A tryptophan near the end of the chain is the landmark of this site on an iron chaperone from Auritidibacter, and a second tryptophan lies in another loop. The binder is a helical miniprotein of 76 residues. All structures and binding effects described here come from computation rather than measurement.

Target sequence: MSAAIVTFQDYLELIADTEHQEKFVALVRSTEAMHAGLTVEIKWNTPMLTLGGTFIIAFSVAKTHIAVGPELVILEQFRARVSEAGYQSTKSQFTIPWDAEVNWSLLREMVEQTIMLKKGSKTFWYAG

Starting binder: MDREALRELLIRMANGHMRQSGYPLKVMVGMVDSLTDEQAKDFVSNLLDFVKEYDFSEEDKKFKEEALEELRKLLQ

Predicted structure:
């Protein structure tokens, strides 16, 4: 049995640890503030930032970390920078442990590069 | 909606034919069963648009046509 998560507040209620919830909110909202027009949406039970209807970056929580999901082409471009920041990554996401510092310059550069890449996009995801 | 068919299609996309695609399709494989029917329709509609625009290699263009047909079928 599954329940729909419709709002950002609905998603936050999944995070039982108050300090984790506060860190997650700070991460998402501070990233949203990096560019005028970014909007927090819940898409398919997942918090996402969109710009003009196109996907920019996603965030989710796990027991030990926040998972951050940029466009795959952007993660590949920044993979060395993600490693240098001390974060682990999979093919498609990188992770920020709850007790690690957020590397704000890395996030800003990834978001800005994504916005440049997807200027004029007609699809939710980057199609090439 | 046939969630197993959707999951199998996503796996084929993510592991081979569209492995250089945007958002991590493999992440969505794990979420297919948790979506409501309305969320799943929205997801497949967006995926259909994405597949239409995606720049497939020549050897994968047959896959594009198959994927489009499978996605349209899922929306019915």
């Amino acid at each position: 049995m599954s329940a729909a998560i419709v709002t950002f507040q609905d998603y936050l209620e999944l995070i039982a640890d108050t300090e984790h919830q506060e860190k997650f909110v700070a991460l998402v909202r501070s990233t949203e503030a990096m560019h005028a027009g970014l909007t927090v949406e819940i898409k398919w039970n997942t918090p996402m930032l969109t710009l003009g209807g196109t996907f920019i970056i996603a965030f989710s929580v796990a027991k030990t970390h926040i998972a951050v999901g940029p466009e795959l082409v952007i993660l590949e471009q920044f993979r060395a920078r993600v490693s240098e920041a001390g974060y682990q990554s999979t093919k498609s996401q990188f992770t920020i442990p709850w007790d690690a510092e957020v590397n704000w310059s890395l996030l800003r550069e990834m978001v800005e590069q994504t916005i440049m890449l997807k200027k004029g996009s007609k699809t939710f995801w980057y199609a090439g | 909606m046939d969630r197993e068919a959707l999951r199998e299609l996503l796996i084929r996309m993510a592991n081979g034919h569209m492995r250089q695609s945007g958002y991590p399709l493999k992440v969505m494989v794990g979420m297919v069963d948790s979506l409501t029917d309305e969320q799943a329709k929205d997801f497949v509609s967006n995926l259909l648009d994405f597949v239409k625009e995606y720049d497939f290699s020549e050897e994968d263009k047959k896959f594009k046509e198959e994927a489009l047909e499978e996605l349209r079928k899922l929306l019915q």

The binder meets these tryptophans, target W125 and W44, mainly with its second and third helices. Every mutation is in the binder, and each mutant is compared with the parent sequence, meaning the best design so far.

Problem. What happens when helix 2 receives Y23→M and P24→L?

Solution. Predicted affinity is far lower, and the starting design remains the parent sequence. Binder Y23 originally rests against target F55, A58 and W125, and binder P24 against target S92. The mutant cannot be placed reliably, so its contacts are unknown. Taking a ring out of an aromatic patch is a plausible cost, but replacing the rigid proline could matter too.

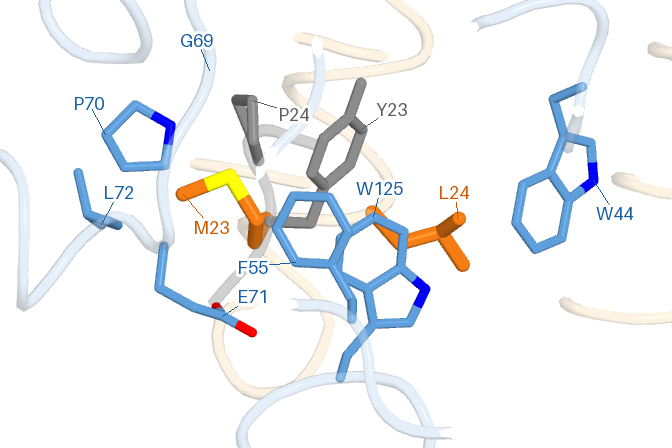
Y23→M and P24→L near target F55, L72 and W125, with old side chains gray, new ones orange and target residues blue. Only one of the repeated predictions is pictured each time, with dashes for its possible hydrogen bonds; the discussion ignores those that don't recur across predictions.

Problem. How does Q20→R, in the loop before helix 2, affect the design?

Solution. It is predicted to boost binding and is carried forward. Glutamine only grazes target L72, and arginine grazes both L72 and V73, while binder Y23 gains contact with target S92. The longer, positively charged side chain may influence how this region settles, but such light contacts do not clearly explain the gain.

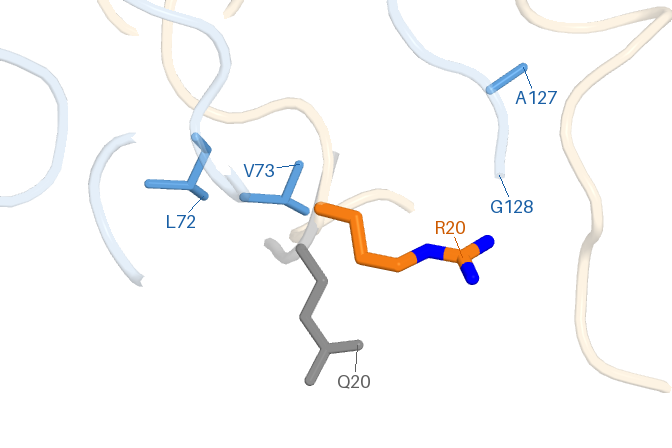
Q20→R with target L72, V73, A127 and G128.

Problem. What follows from P24→T in helix 2, with F50→Y and E53→V in helix 3?

Solution. The mutant is much less likely to bind, by the model, and is dropped. Binder P24 lies against target W125 in the current parent sequence; threonine hydrogen-bonds to that residue and also reaches target W44. Tyrosine keeps the phenylalanine's contacts with target W125, Y126 and A127 and adds a hydrogen bond to the Y126 backbone. Valine keeps the glutamate's contact with target T123 and adds A127, which binder Y54 leaves. New hydrogen bonds evidently do not guarantee improvement, though no single mutation can be blamed.

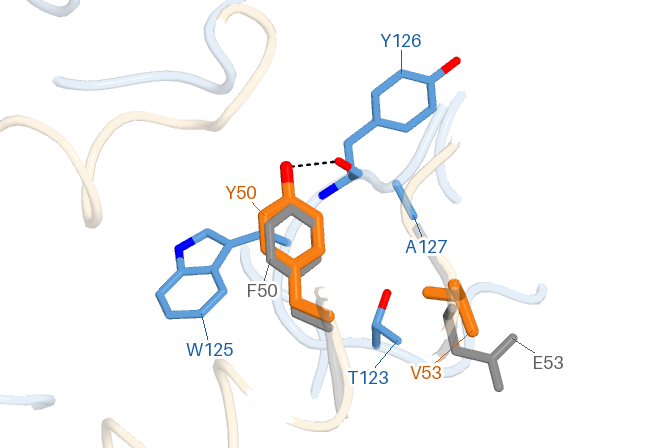
F50→Y and E53→V beside target T123, W125, Y126 and A127.

Problem. What does P24→E do on its own?

Solution. It is predicted to diminish binding sharply, so proline stays. The compact ring that meets target W125 gives way to a flexible, charged side chain, and no dependable arrangement of the complex emerges. Proline's nonpolar shape, or its restraint on the backbone early in helix 2, may be what is missing.

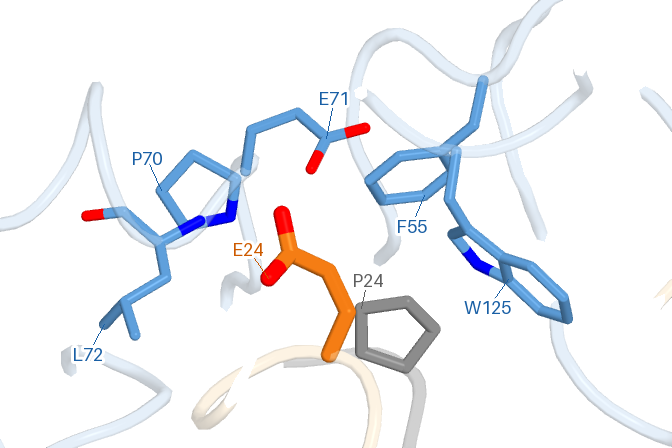
P24→E laid onto the parent sequence's pose, with target F55, E71, L72 and W125.

Problem. How do F43→Y in helix 3 and Y54→L in the following loop fare?

Solution. Predicted affinity is much lower, and neither is kept. In the parent sequence, binder F43 touches both target tryptophans and binder Y54 touches target A127. The mutant's placement is too uncertain to compare contacts. A hydroxyl may be hard to accommodate beside the tryptophans, or leucine may cover the alanine less well than a ring does.

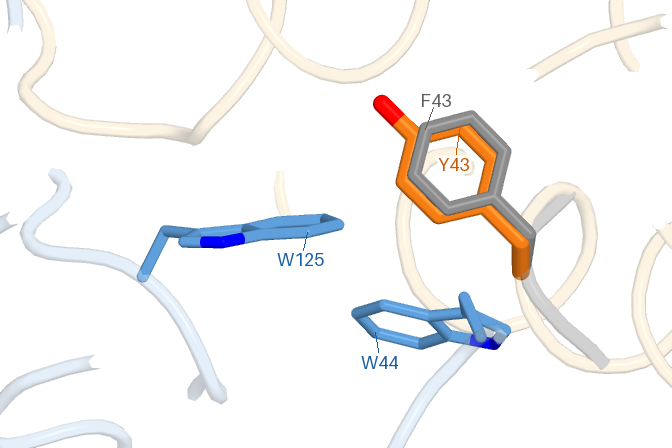
F43→Y laid onto the parent sequence's pose, beside target W44 and W125.

Problem. What if P24→E is paired with E53→L in helix 3?

Solution. By the model, binding is far less likely, and the parent sequence stands. Where proline meets target W125, glutamate lies against target L72 and hydrogen-bonds to its backbone, but comes close to the like charge of target E71. Binder Y23 loses target F55, A58 and G69 and picks up K91. Leucine preserves the contact with target T123. Charge repulsion and a displaced tyrosine are reasonable suspects, consistent with the result for P24→E alone.

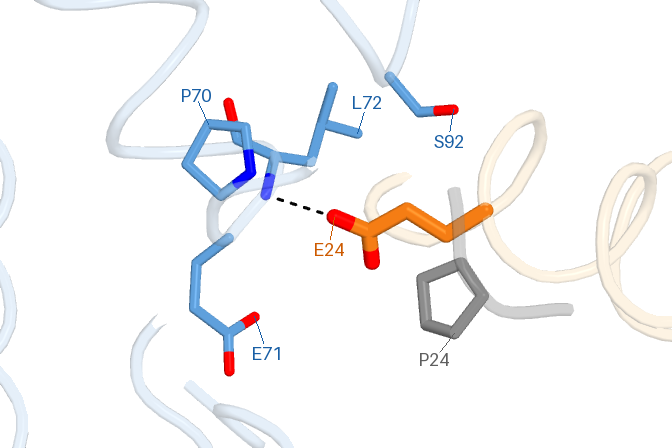
P24→E with target P70, E71, L72 and S92, the old binder laid onto the new pose.

Problem. What is the effect of L47→Y in helix 3?

Solution. The mutation is predicted to diminish binding greatly and is discarded. Both side chains rest on target W125, and binder Y23 loses its contact with target S92. That small difference hardly explains the result, although a bulkier, more polar side chain may fit poorly beside the tryptophan.

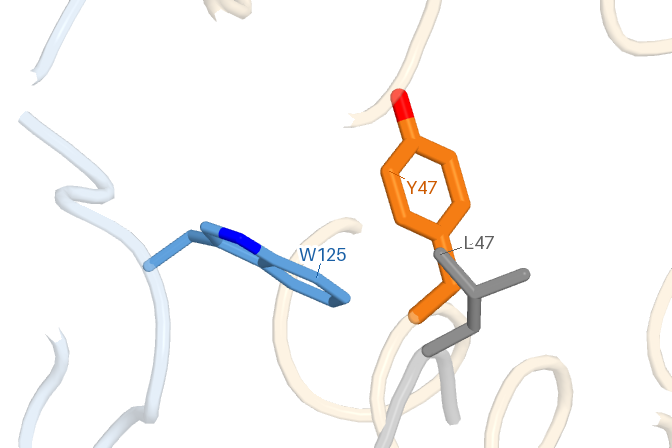
L47→Y next to target W125.

Problem. How does the binder respond to Y23→Q in helix 2, N46→W in helix 3 and Y54→W in the loop beyond?

Solution. Its predicted affinity is far lower, so all three are dropped. In the parent sequence, binder Y23 nestles among target F55, A58, G69, S92 and Q93, binder N46 touches both target tryptophans, and binder Y54 meets target A127. The mutant yields no trustworthy bound structure. Glutamine may underfill the tyrosine's place, and the added tryptophans may crowd theirs.

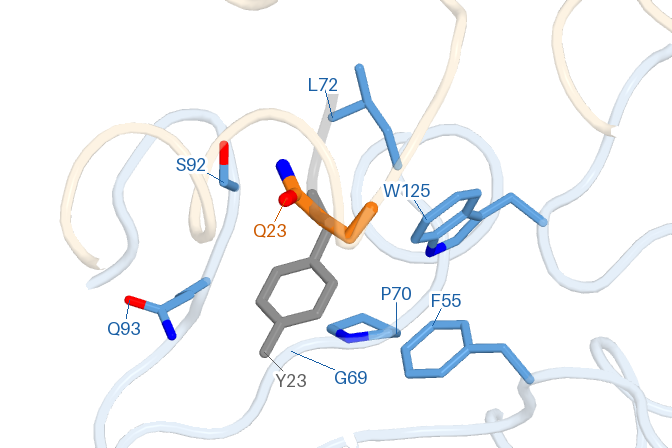
Y23→Q laid onto the parent sequence's pose, among target F55, G69, S92, Q93 and W125.

Problem. What comes of F50→A in helix 3?

Solution. This mutant is much less likely to bind, by the model, and is set aside. Phenylalanine spans target W125, Y126 and A127, whereas alanine reaches only W125. Binder N46 and L47 also lose that tryptophan, although binder Q39 gains a backbone hydrogen bond to target W44. The large ring appears both to cover this target loop and to keep its neighbors seated.

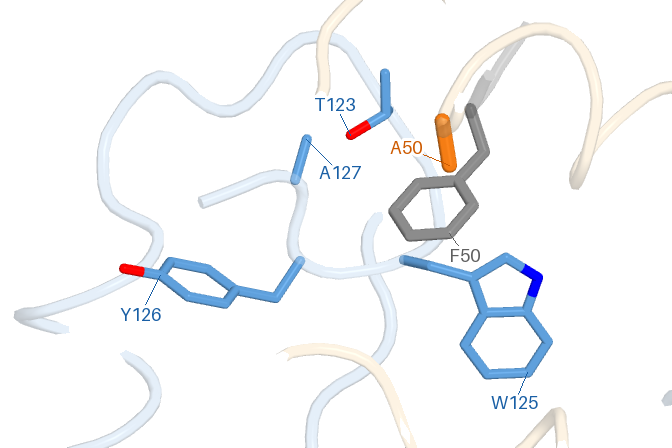
F50→A with target T123, W125, Y126 and A127.

Problem. What happens when K26→D in helix 2 accompanies F50→Y?

Solution. Predicted affinity is higher, and this mutant becomes the parent sequence. Lysine only brushes target S92, but aspartate hydrogen-bonds to it, and a negative charge may suit the neighboring target K91. Tyrosine retains the ring contacts and again bonds to the backbone of target Y126. Binder A14 gains a backbone hydrogen bond to target K91, and binder Y23 trades target S92 for M48. Neither mutation is tested alone, so the credit belongs to the pair.

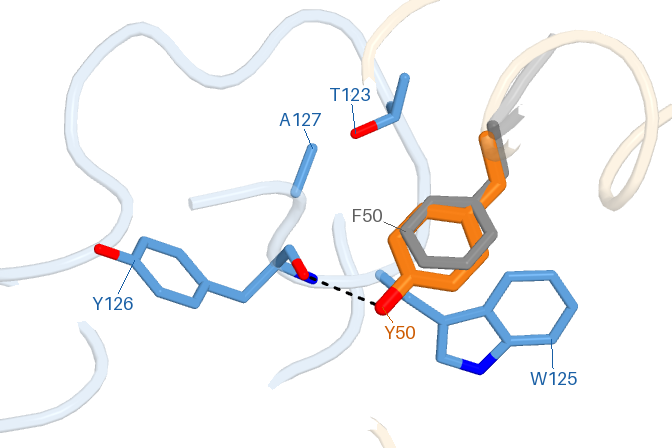
F50→Y beside target T123, W125, Y126 and A127.

Problem. How do M31→K, N46→S and D60→N, in helices 2, 3 and 4 respectively, act together?

Solution. They are predicted to boost binding, and all three are carried forward. Methionine skims target W44, N45 and T46, whereas lysine donates a hydrogen bond to T46. Asparagine leans on both target tryptophans; the smaller serine keeps W44 and hydrogen-bonds to W125. Binder position 60 has no consistent target contact before or after.

Elsewhere, binder D26 gains packing and a salt bridge with target K91, and binder Y23 reaches target W125. Binder F43 loses that tryptophan, and the recently gained hydrogen bonds of binder A14 and Y50 disappear. The new polar pairings plausibly outweigh these losses.

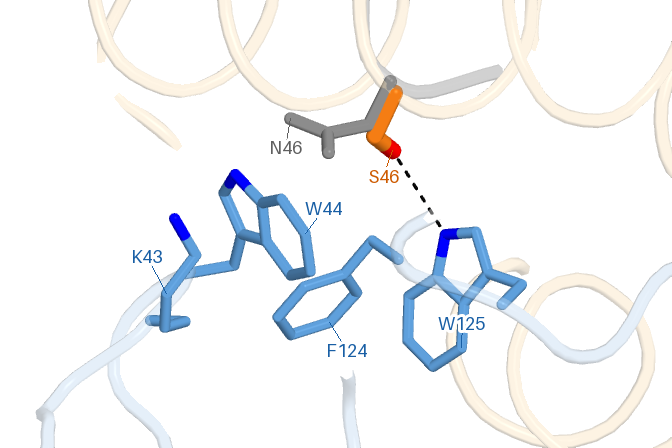
N46→S with target K43, W44, F124 and W125.

Problem. What does the reversal K31→M do?

Solution. Predicted affinity is lower, so lysine stays. The hydrogen bond to target T46 gives way to methionine's glancing contacts. Binder F43 regains target W125, but binder Y23 loses it, and binder D26 packs less closely with target K91. This mutant isolates position 31 and suggests that lysine contributes in its own right, probably because its amine suits the threonine's polar surroundings.

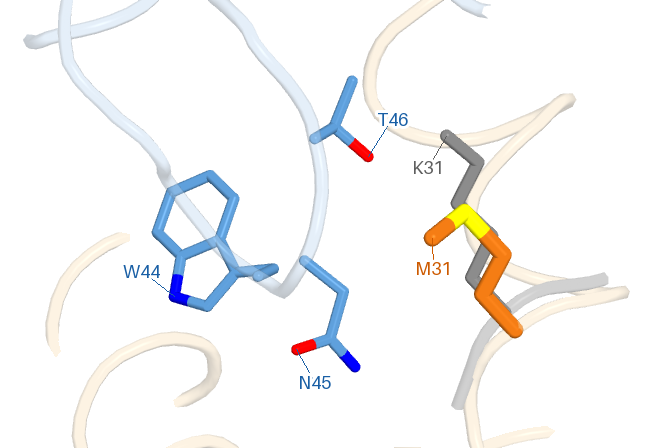
K31→M near target W44, N45 and T46.

Problem. How does R20→F fare in the loop before helix 2?

Solution. It is predicted to diminish binding steeply, and arginine is retained. Arginine makes only faint contact with target L72, as phenylalanine does with L72 and V73. Farther off, target K91 loses its salt bridge with binder D26 and exchanges a backbone hydrogen bond with binder R19 for one with A14. Binder F43 and Y50 recover earlier contacts. The cost may therefore be indirect, arising from how the loop and helix sit around the target lysine.

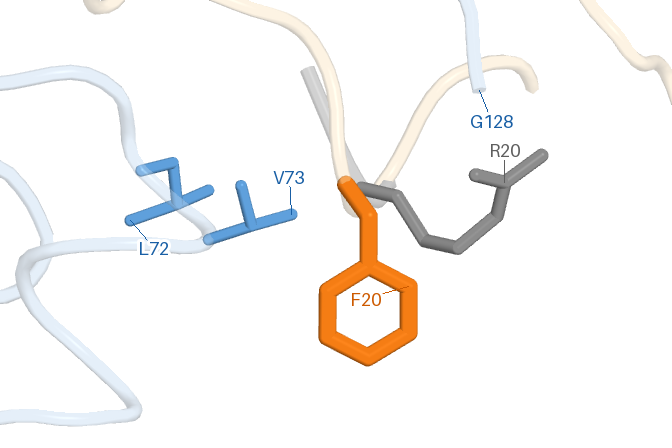
R20→F with target L72, V73 and G128.

Problem. What results when R20→F is combined with E53→L?

Solution. The model makes binding far less likely, and the parent sequence is unchanged. Phenylalanine, like arginine, scarcely reaches target L72, and leucine, like glutamate, rests on target T123. Binder D26 again loses its salt bridge with target K91, and binder P24 moves from target W125 to S92. R20→F is already costly alone, so this says little about the leucine.

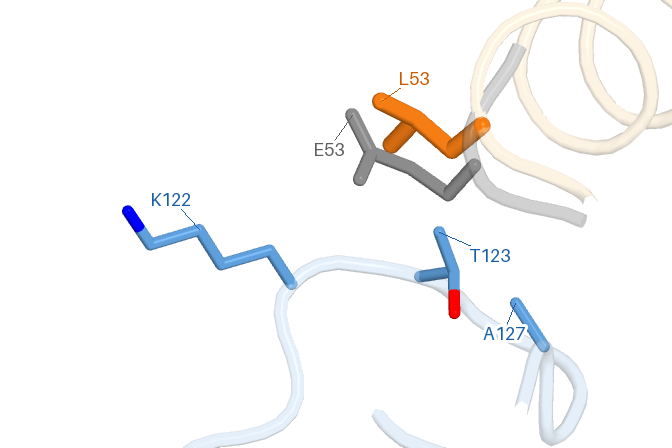
E53→L beside target K122, T123 and A127.

Problem. What do Y23→E and P24→H do alongside D55→P, in the loop after helix 3?

Solution. Predicted affinity is much lower, and the mutant is dropped. In the parent sequence, binder Y23 contacts target M48, F55, A58, G69 and W125, binder P24 shares that tryptophan, and binder D55 bonds backbone to backbone with target A127. The mutant has no reliable placement, so any reason is tentative. Glutamate is a poor match for a nonpolar patch, histidine is bulkier than the proline it replaces, and the new proline restricts the loop and has no amide hydrogen to donate.

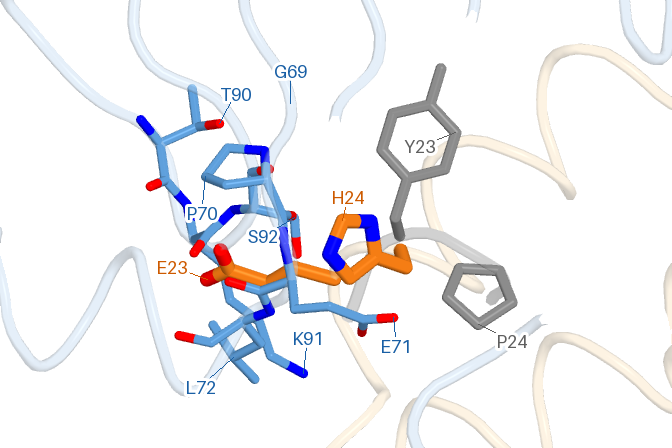
Y23→E and P24→H laid onto the parent sequence's pose, near target G69, E71, L72, K91 and S92.

Problem. What about Y23→D with L47→W and D55→W?

Solution. The trio is predicted to diminish binding severely and is not kept. How it would sit on the target is unresolved. Aspartate puts a short, charged group in place of the ring that meets target F55, while large tryptophans replace a leucine now only grazing target W125 and an aspartate whose backbone bonds to target A127. Every mutant lacking binder Y23 fares badly, but each also carries other mutations.

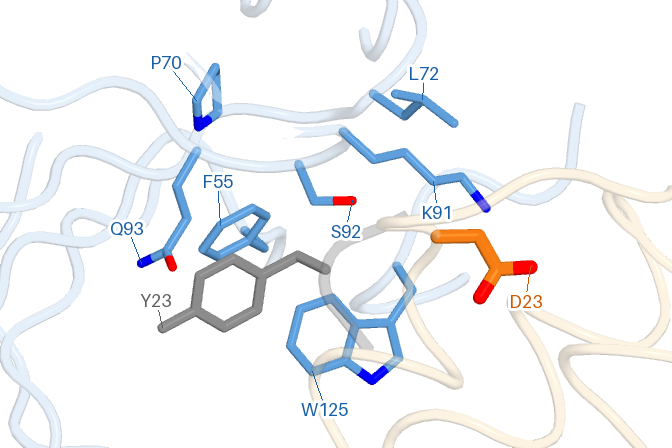
Y23→D laid onto the parent sequence's pose, with target F55, S92, Q93 and W125.

Problem. How do P24→M and V27→Q in helix 2 work with L35→F in the next loop?

Solution. This mutant is far less likely to bind, by the model, and is discarded. The three positions keep their respective target partners, W125, Q93 and W44, and glutamine adds a hydrogen bond to target S92. Binder S34 and Y50 gain hydrogen bonds too, while binder R19 loses its bond to target K91 and binder Y23 loses target M48. These mixed changes do not account for so large a drop.

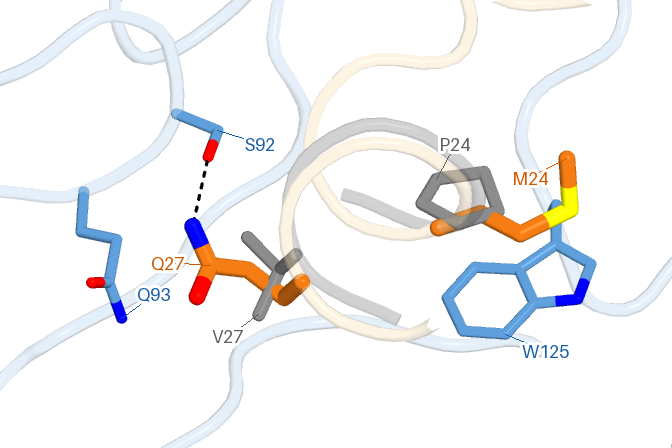
V27→Q and P24→M with target S92, Q93 and W125.

Problem. What is the effect of V27→H alone?

Solution. Predicted affinity is far lower, so valine stays. Valine sits against target Q93, whereas histidine only skirts target T46, S60 and Q93. Among other shifts, binder Y23 loses target M48 and W125 and picks up Q93. A compact nonpolar side chain may let helix 2 seat closely, which would also fit the mutant containing V27→Q.

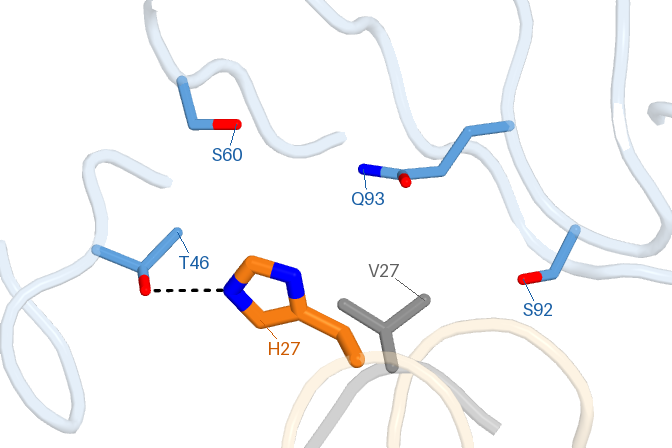
V27→H among target T46, S60, S92 and Q93.

The best design overall carries Q20→R, K26→D, M31→K, N46→S, F50→Y and D60→N. Its predicted affinity is far higher than the starting binder's, and its interface is modelled with confidence.

Final binder: MDREALRELLIRMANGHMRRSGYPLDVMVGKVDSLTDEQAKDFVSSLLDYVKEYDFSEENKKFKEEALEELRKLLQ

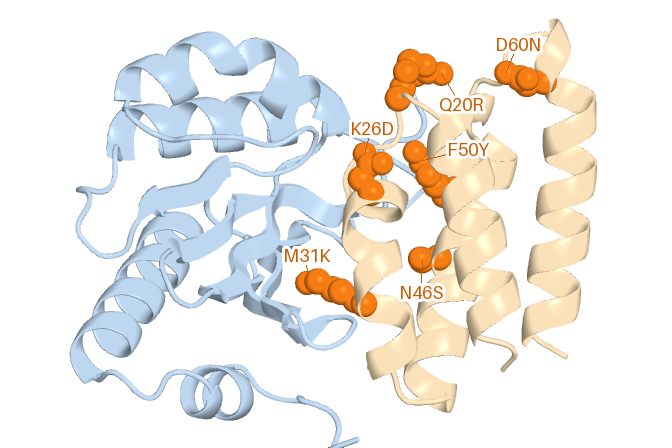
The whole final complex, with the target pale blue, the binder pale orange and the side chains that differ from the start as orange spheres.

The predictions favor a binder with aromatic rings at two places: tyrosine at 23, against target M48, F55, A58, G69 and W125, and phenylalanine or tyrosine at 50, across target W125, Y126 and A127. Compact residues suit helix 2, with proline at 24 on target W125 and valine at 27 on target Q93. Nonpolar binder M28, L35 and F43 cover target W44, though none is tested alone.

Around this core, the favored design has matched polar partners: lysine at 31 for target T46 and, on evidence from combined mutations, aspartate at 26 for target K91 and S92 and serine at 46 for target W125. Arginine is preferred at 20 despite little direct contact. The design also retains the salt bridge from binder D42 to target K43 and the backbone bond from binder D55 to target A127.

The predictions disfavor shrinking binder position 50 to alanine, placing an acid at 24 near target E71, and introducing rings at 20, 27 or 47. They also disfavor every tested combination that removes binder Y23, and an extra hydrogen bond is not by itself a reason to expect tighter binding.